The target was the integrase catalytic domain of the Gag-Pro-Pol polyprotein from human T-cell leukemia virus 1.

Target sequence: RGLLPNHIWQGDITHFKYKNTLYRLHVWVDTFSGAISATQKRKETSSEAISSLLQAIAQLGKPSYINTDNGPAYISQDFLSMCTSLAIRHTTHVPYNPTSSGLVERSNGILKTLLYKYFTDRPDLPMDNALSIALWTINHLNVLTHCHKTRWQLHHSPRLQPIPETHSLI

Starting minibinder sequence: MPKTPEQERQDLIDWIAERREIARLFDEFARKHPGFKGTEAGTELARRVIRDLERQLDEVERR

The predicted pose of the binder on its target:
């Protein structure tokens, strides 16, 4: 778990099926704020994973660390080279840490629930539009019940600098 | 968690500088990998984010 915004992100590729079309959602979640970036792609290639990460970085800022599974898109030479070029530490395999997988799975669930609701209400809505609306809603409008703040408010907390005494725990 | 105008201004300056460095790094990566198309969308988005942050900074400085 991150100690501040843009410390540690988790990345995942999740599937969303609607009207016999299978979308691959490339998701990045900030483990401190819960802020979400997602792009829809038809495939799970390394170039798509790179594009999704670069778009997330453009929107949320640059993370110090990213954590993913060892899926082919994330272990490719191109993906690892991009991480090195951007000074991002990439780790794979979060063995025996159910809390980490719980966050990204909950984030995927929230996103998919909104997408299903939007398509039920507006079946003609283009996927990219639905995704943009869902992400904006999750980050800027949904208030987290435990703290009464949005994910975006947490992501822009005044603690943008690492806390020196605790950074060694990561 | 209300920020003072001075804190908001400094945060915007820092975020703009970060996004400019990100755009520069994306351009450098694209030069090293000329066949790769994944950087164009990210670079364009970073430039749009910079413009939006600059607008917000101008607004804070007028207050």
């Amino acid at each position: 778990r991150g100690l501040l915004p843009n410390h540690i992100w988790q990345g995942d590729i999740t599937h969303f099926k609607y009207k016999n079309t299978l979308y691959r959602l490339h998701v990045w979640v900030d483990t401190f704020s819960g802020a979400i970036s997602a792009t829809q792609k038809r495939k799970e290639t390394s170039s798509e994973a790179i594009s999704s990460l670069l778009q997330a970085i453009a929107q949320l800022g640059k993370p110090s660390y990213i954590n993913t599974d060892n899926g082919p898109a994330y272990i490719s030479q191109d993906f690892l080279s991009m991480c090195t070029s951007l000074a991002i530490r990439h780790t794979t395999h979060v063995p025996y840490n159910p809390t980490s997988s719980g966050l990204v799975e909950r984030s995927n669930g929230i996103l998919k629930t909104l997408l299903y609701k939007y398509f039920t209400d507006r079946p003609d809505l283009p996927m990219d539009n639905a995704l943009s609306i869902a992400l904006w809603t999750i980050n800027h409008l949904n208030v987290l019940t435990h703290c009464h703040k949005t994910r975006w408010q947490l992501h822009h907390s005044p603690r943008l600098q690492p806390i020196p005494e605790t950074h060694s725990l990561i | 968690m209300p920020k003072t105008p001075e804190q908001e201004r400094q945060d915007l300056i820092d975020w703009i500088a970060e996004r400019r460095e990100i755009a520069r790094l994306f351009d450098e990566f694209a030069r090293k990998h000329p066949g790769f198309k994944g950087t164009e969308a990210g670079t364009e988005l970073a430039r749009r984010v910079i413009r939006d942050l600059e607008r917000q900074l101008d607004e804070v400085e007028r207050r």

All structures and binding effects described here were computed with a model rather than measured.

## Mutant 1: p.Ala41Glu

The first change put a charged glutamate in place of Ala41, in the binder's second helix. The starting design could not be placed reliably on the target, so the alanine's contacts were unknown. For the p.Ala41Glu variant, the predicted strength of binding shrank. Its placement was also uncertain, leaving no contacts to explain the loss. The starting design remained the template, meaning the best design so far, from which the next mutant was made.

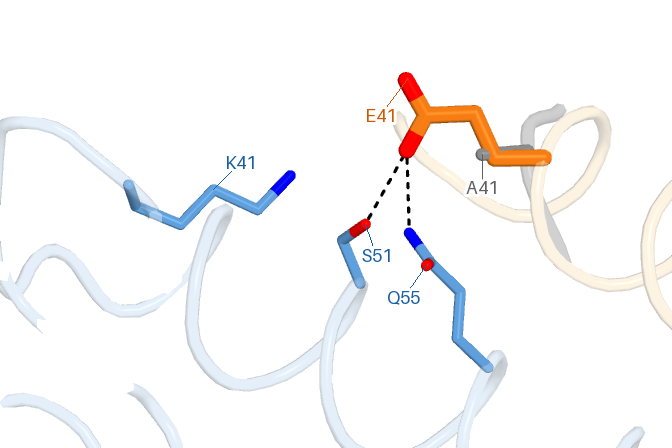
The p.Ala41Glu change, with the old side chain in gray, the new one in orange, and target Lys41, Ser51 and Gln55 in blue. Each close-up shows one of several predicted models, with close polar atoms joined by dashes; the text counts only contacts that most of the models share.

## Mutant 2: p.Met1Tyr

Met1, in the binder's N-terminal loop and likewise without assignable contacts, became tyrosine. Following p.Met1Tyr, modelled binding to the target was essentially unaltered. Tyr1 lay against target Lys149 and Leu160, but contacts made by a flexible chain end may be worth little. The change was not kept.

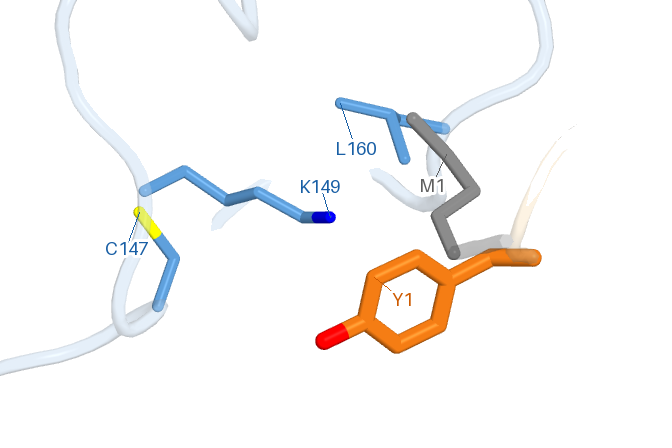
The p.Met1Tyr change near target Cys147, Lys149 and Leu160, with the old binder laid onto the new pose.

## Mutant 3: p.Gln7Glu

Gln7, in the binder's first helix, had no known partner and was exchanged for glutamate, which has a similar shape but a negative charge. Against the template, p.Gln7Glu was predicted to bind more strongly. Glu7 made no consistent contact with the target, so the benefit was probably indirect. Glutamate near the start of a helix often stabilizes it by complementing the helix dipole. This mutant became the template.

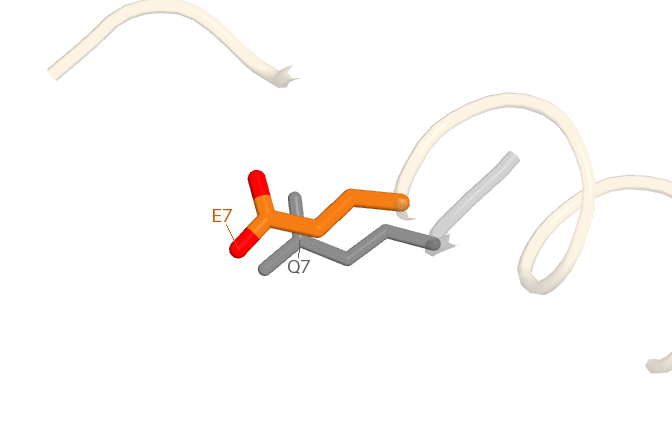
The p.Gln7Glu change, with no target residue close enough to be drawn.

## Mutant 4: p.Arg19Ser

Arg19, in the binder's first helix, hydrogen-bonded to the backbone of target Ala58 and Gln59, and was shortened to serine. What p.Arg19Ser did to computed binding, relative to the template, was reduce it greatly. The binder no longer had a well-defined position. Arginine can donate hydrogen bonds to backbone carbonyls from the end of a long side chain, and serine was probably too short to bridge the gap. Arg19 stayed.

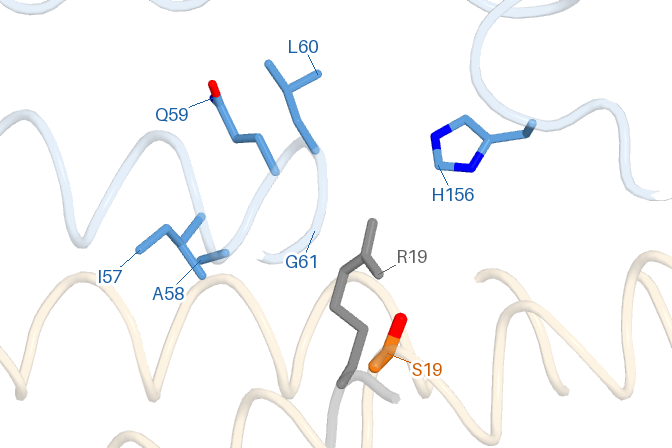
The p.Arg19Ser change beside target Ile57 through Gly61 and His156.

## Mutant 5: p.Asp11Gln + p.Gly38Phe

These changes removed the charge of binder Asp11, which grazed target His156 from the first helix, and added a ring at loop residue Gly38, which lightly touched target Ser51 and Leu54. For this variant, the expected strength of binding fell. No dependable arrangement of the complex emerged, and this mutant alone could not show which change was responsible. Neither was carried forward.

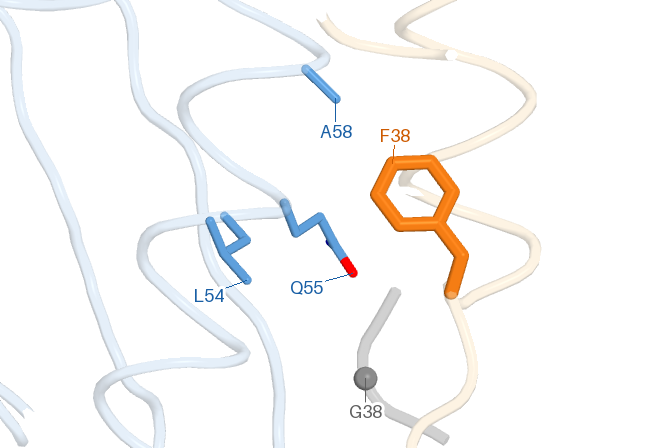
The p.Gly38Phe change near target Leu54, Gln55 and Ala58, with the old binder superposed on the new pose.

## Mutant 6: p.Phe36Val + p.Gly42His

Binder Phe36, in the loop between the helices, rested against target Ser47 and Ile50. Gly42, in the second helix, just reached target Leu54, Gln55 and Ala58. Following p.Phe36Val + p.Gly42His, predicted binding was reduced.

Val36 only brushed target Ile50, while His42 hydrogen-bonded to the backbone and side chain of target Ser51 and pressed against Ser51, Leu54 and Gln55. The binder shifted. Its Lys3 gained hydrogen bonds to the backbone of target Pro158 and Arg159, but its Thr39 came away from target Leu54, and its Ala41 and Leu45 from target Gln55. The histidine may have wedged the second helix off its seat, although the two changes were not separated. The template was retained.

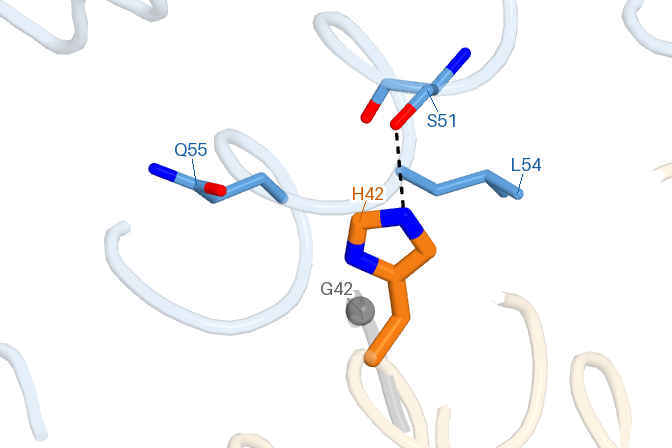
The p.Gly42His change with target Ser51, Leu54 and Gln55.

## Mutant 7: p.Leu25Met

Leu25, in the binder's first helix, made a glancing contact with target Leu86 and became methionine. Compared with the template, p.Leu25Met was about equivalent in modelled binding. Met25 skimmed target Lys62 and Leu86, suggesting a peripheral site where either hydrophobic residue would serve. Elsewhere, binder Glu18 and Glu21 settled against target Leu169, but Glu18 also approached target Glu165, whose like charge may have offset any benefit. Leucine was kept.

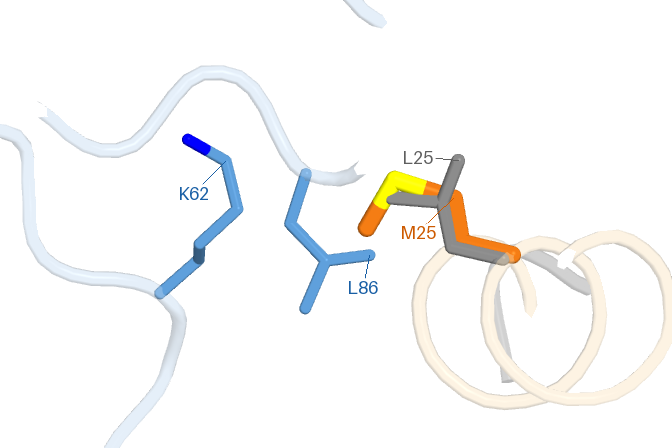
The p.Leu25Met change next to target Lys62 and Leu86.

## Mutant 8: p.Asp11Gln

The glutamine change at binder Asp11, the marginal neighbor of target His156, was now made alone. Its effect on computed binding, relative to the template, was to reduce it, and the binder's position became uncertain. This change was therefore unfavorable even without p.Gly38Phe. The aspartate's charge may have helped near the histidine, but so light a contact did not establish the reason. The change was dropped.

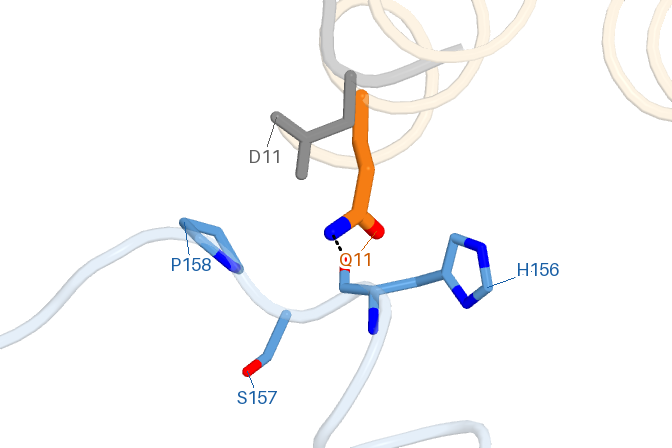
The p.Asp11Gln change near target His156, Ser157 and Pro158.

## Mutant 9: p.Gly42Met

Binder Gly42, in faint contact with target Leu54, Gln55 and Ala58 from the second helix, received a long, flexible side chain. For the p.Gly42Met variant, predicted binding strength declined, and the complex could not be modelled with confidence. Together with the earlier histidine mutant, this suggested that the helix passed too close to the target to accommodate bulk here. Glycine remained.

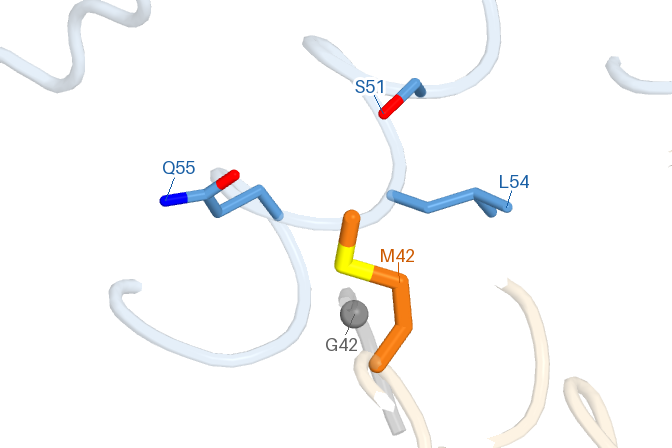
The p.Gly42Met change beside target Ser51, Leu54 and Gln55.

## Mutant 10: p.Phe36Pro

Proline replaced the binder's loop residue Phe36, whose ring had leaned on target Ser47 and Ile50. Following p.Phe36Pro, modelled binding was greatly enhanced. Pro36 only grazed target Ser47, so direct contact did not explain the gain. Removing the large ring may have let the loop sit more comfortably, or proline may have restricted it to a suitable shape. The earlier valine had also removed the ring, but p.Gly42His could have masked any benefit. This mutant became the template.

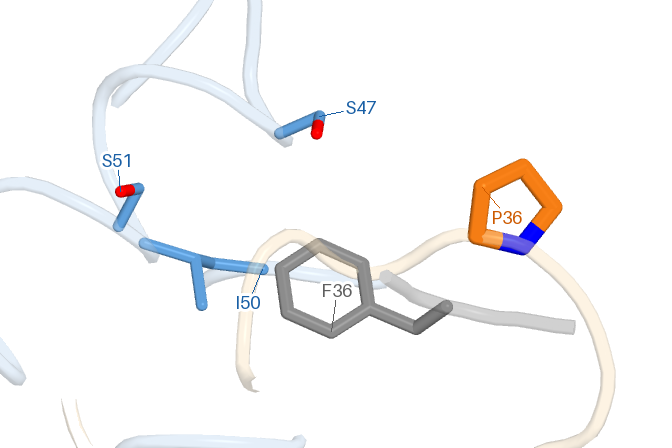
The p.Phe36Pro change with target Ser47, Ile50 and Ser51.

## Mutant 11: p.Lys32Gln + p.Pro36Ile

Binder Lys32, at the end of the first helix, had no lasting target contact, and Pro36 had only its light touch on target Ser47. Against the template, p.Lys32Gln + p.Pro36Ile was predicted to be the stronger binder. Gln32 found no steady partner either, whereas Ile36 packed against target Asp78.

Isoleucine may have offered useful packing without an aromatic ring's bulk, and proline's rigidity was apparently not essential. An indirect contribution from Gln32 could not be excluded. Both changes joined Glu7 in the new template.

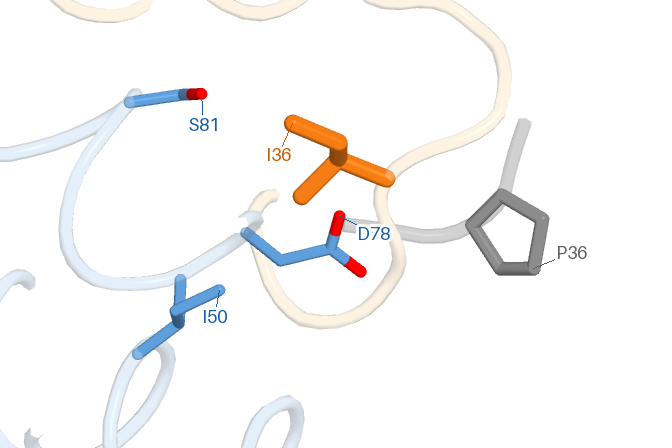
The p.Pro36Ile change near target Ile50, Asp78 and Ser81, with the old binder laid onto the new pose.

## Mutant 12: p.Asp11Trp + p.Gly38His

Aromatic side chains replaced binder Asp11, still at the edge of target His156, and loop residue Gly38, which skirted target Ser47, Ile50, Ser51 and Leu54. What the pair did to expected binding was reduce it sharply.

Trp11 hydrogen-bonded to the backbone of target Arg159 and Leu160 and lay along Arg159 through Pro162, while the His38 backbone hydrogen-bonded to target Ser51. Binder Pro2, Leu12 and Trp15 also gained packing. These added contacts did not account for the loss. Giving up the aspartate's charge or the glycine's flexibility may have cost more than they supplied. Both changes were discarded.

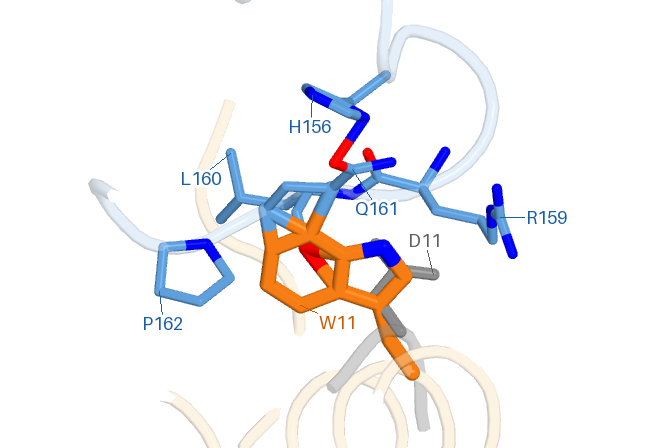
The p.Asp11Trp change with target His156 and Arg159 through Pro162.

## Mutant 13: p.Arg19Gln + p.Ala41Glu

One change fell in each binder helix: Arg19 had hydrogen-bonded to the backbone of target Ala58 and Gln59, and Ala41 had sat against target Gln55. For this variant, the predicted strength of binding persisted at about the template's level.

Gln19 kept the bond to Ala58, consistent with its longer reach than serine. Binder Glu41 still met target Gln55, and added a salt bridge to target Lys41 and a hydrogen bond to target Ser51. Binder Trp15 also gained contact with target Trp152, and binder Gly38 formed a backbone-to-backbone hydrogen bond with Ser51. The gains may have balanced the lost bond to Gln59, but p.Ala41Glu alone had been unfavorable in the starting design, so compensation was uncertain. The template stood.

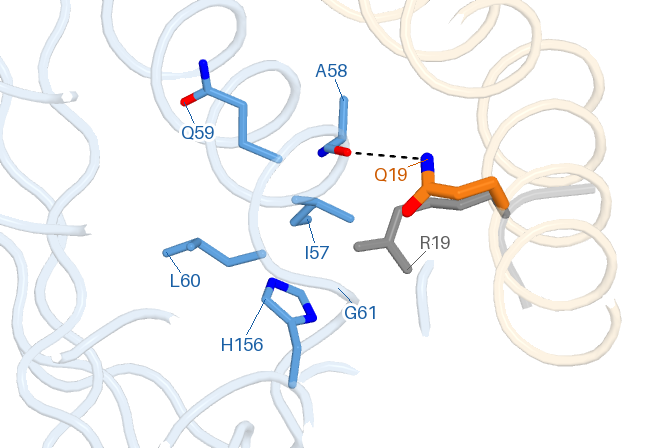
The p.Arg19Gln change beside target Ile57 through Gly61 and His156.

## Mutant 14: p.Phe29Thr

Phe29, in the binder's first helix, nestled against target Met82 and Ser85, and became the smaller, more polar threonine. Following p.Phe29Thr, computed binding was severely reduced, and the binder lacked a reliable placement. Aromatic rings pack well against methionine, and threonine probably could not cover the same surface. Phe29 was retained.

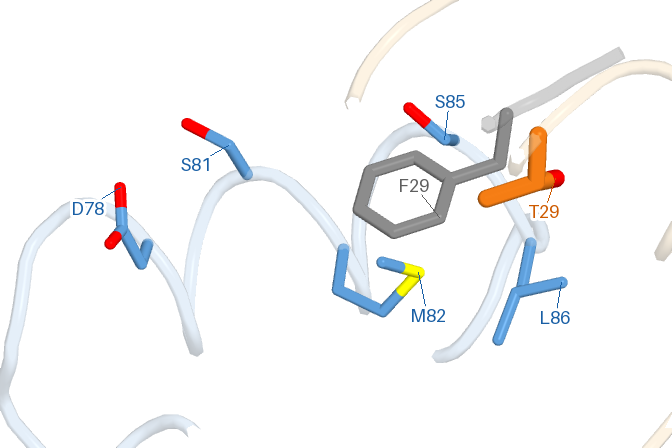
The p.Phe29Thr change with target Asp78, Ser81, Met82, Ser85 and Leu86.

## Mutant 15: p.Ile22Asp + p.His33Ser

Binder Ile22, in the first helix, fitted against target Ile57, Gly61 and Lys62, while loop residue His33 brushed target Ser81 and Ser85. Versus the template, p.Ile22Asp + p.His33Ser was far weaker in predicted binding. No trustworthy contacts could be assigned. Burying a charge where a hydrophobic side chain had packed was the likelier cause, but neither change was tested alone. Neither was kept.

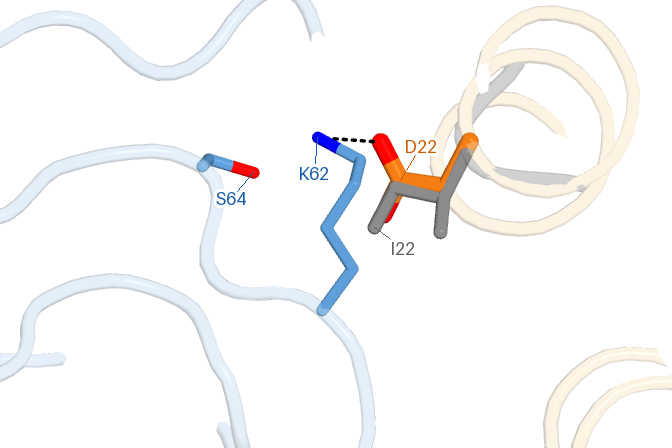
The p.Ile22Asp change near target Lys62 and Ser64, with the old binder superposed on the new pose.

## The best design and what the predictions favored

Mutant 11 was the best overall and was predicted to bind far better than the starting design, with a confidently modelled interface. Relative to the start, it carried p.Gln7Glu + p.Lys32Gln + p.Phe36Ile.

Final sequence: MPKTPEEERQDLIDWIAERREIARLFDEFARQHPGIKGTEAGTELARRVIRDLERQLDEVERR

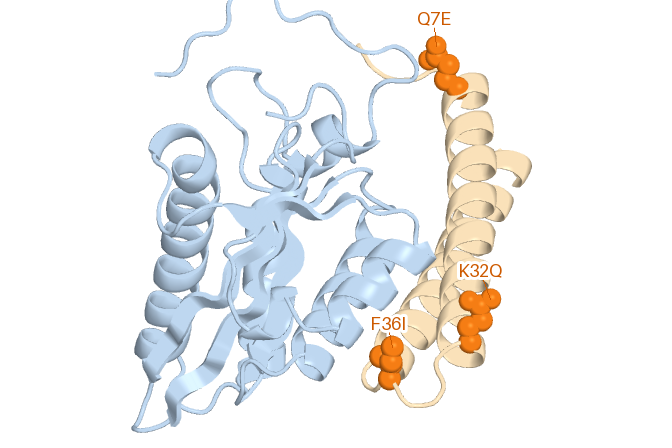
The whole final complex, with the target in pale blue, the binder in pale orange and the side chains that differ from the start as orange spheres.

The predictions favored a hydrophobic face on the binder's first helix: aliphatic Ile22 against target Ile57, Gly61 and Lys62, and aromatic Phe29 against target Met82 and Ser85. They also favored a long hydrogen-bond donor at binder position 19, reaching the target backbone around Ala58. Binder Phe26 covered target Leu54, Ile57 and Leu86, and binder Trp15 met target His156, though neither was varied. From the second helix, Thr39, Ala41 and Leu45 packed along target Leu54, Gln55, Ala58 and Gln59.

Around this core, the preferred binder had acidic residues at positions 7 and 11, isoleucine or proline rather than phenylalanine at 36, and glycine at 38 and 42. The predictions argued against a very short side chain at 19, losing the ring at 29 and adding bulk at 42. On the evidence of paired changes only, they also argued against a negative charge at 22 and a large side chain at 38.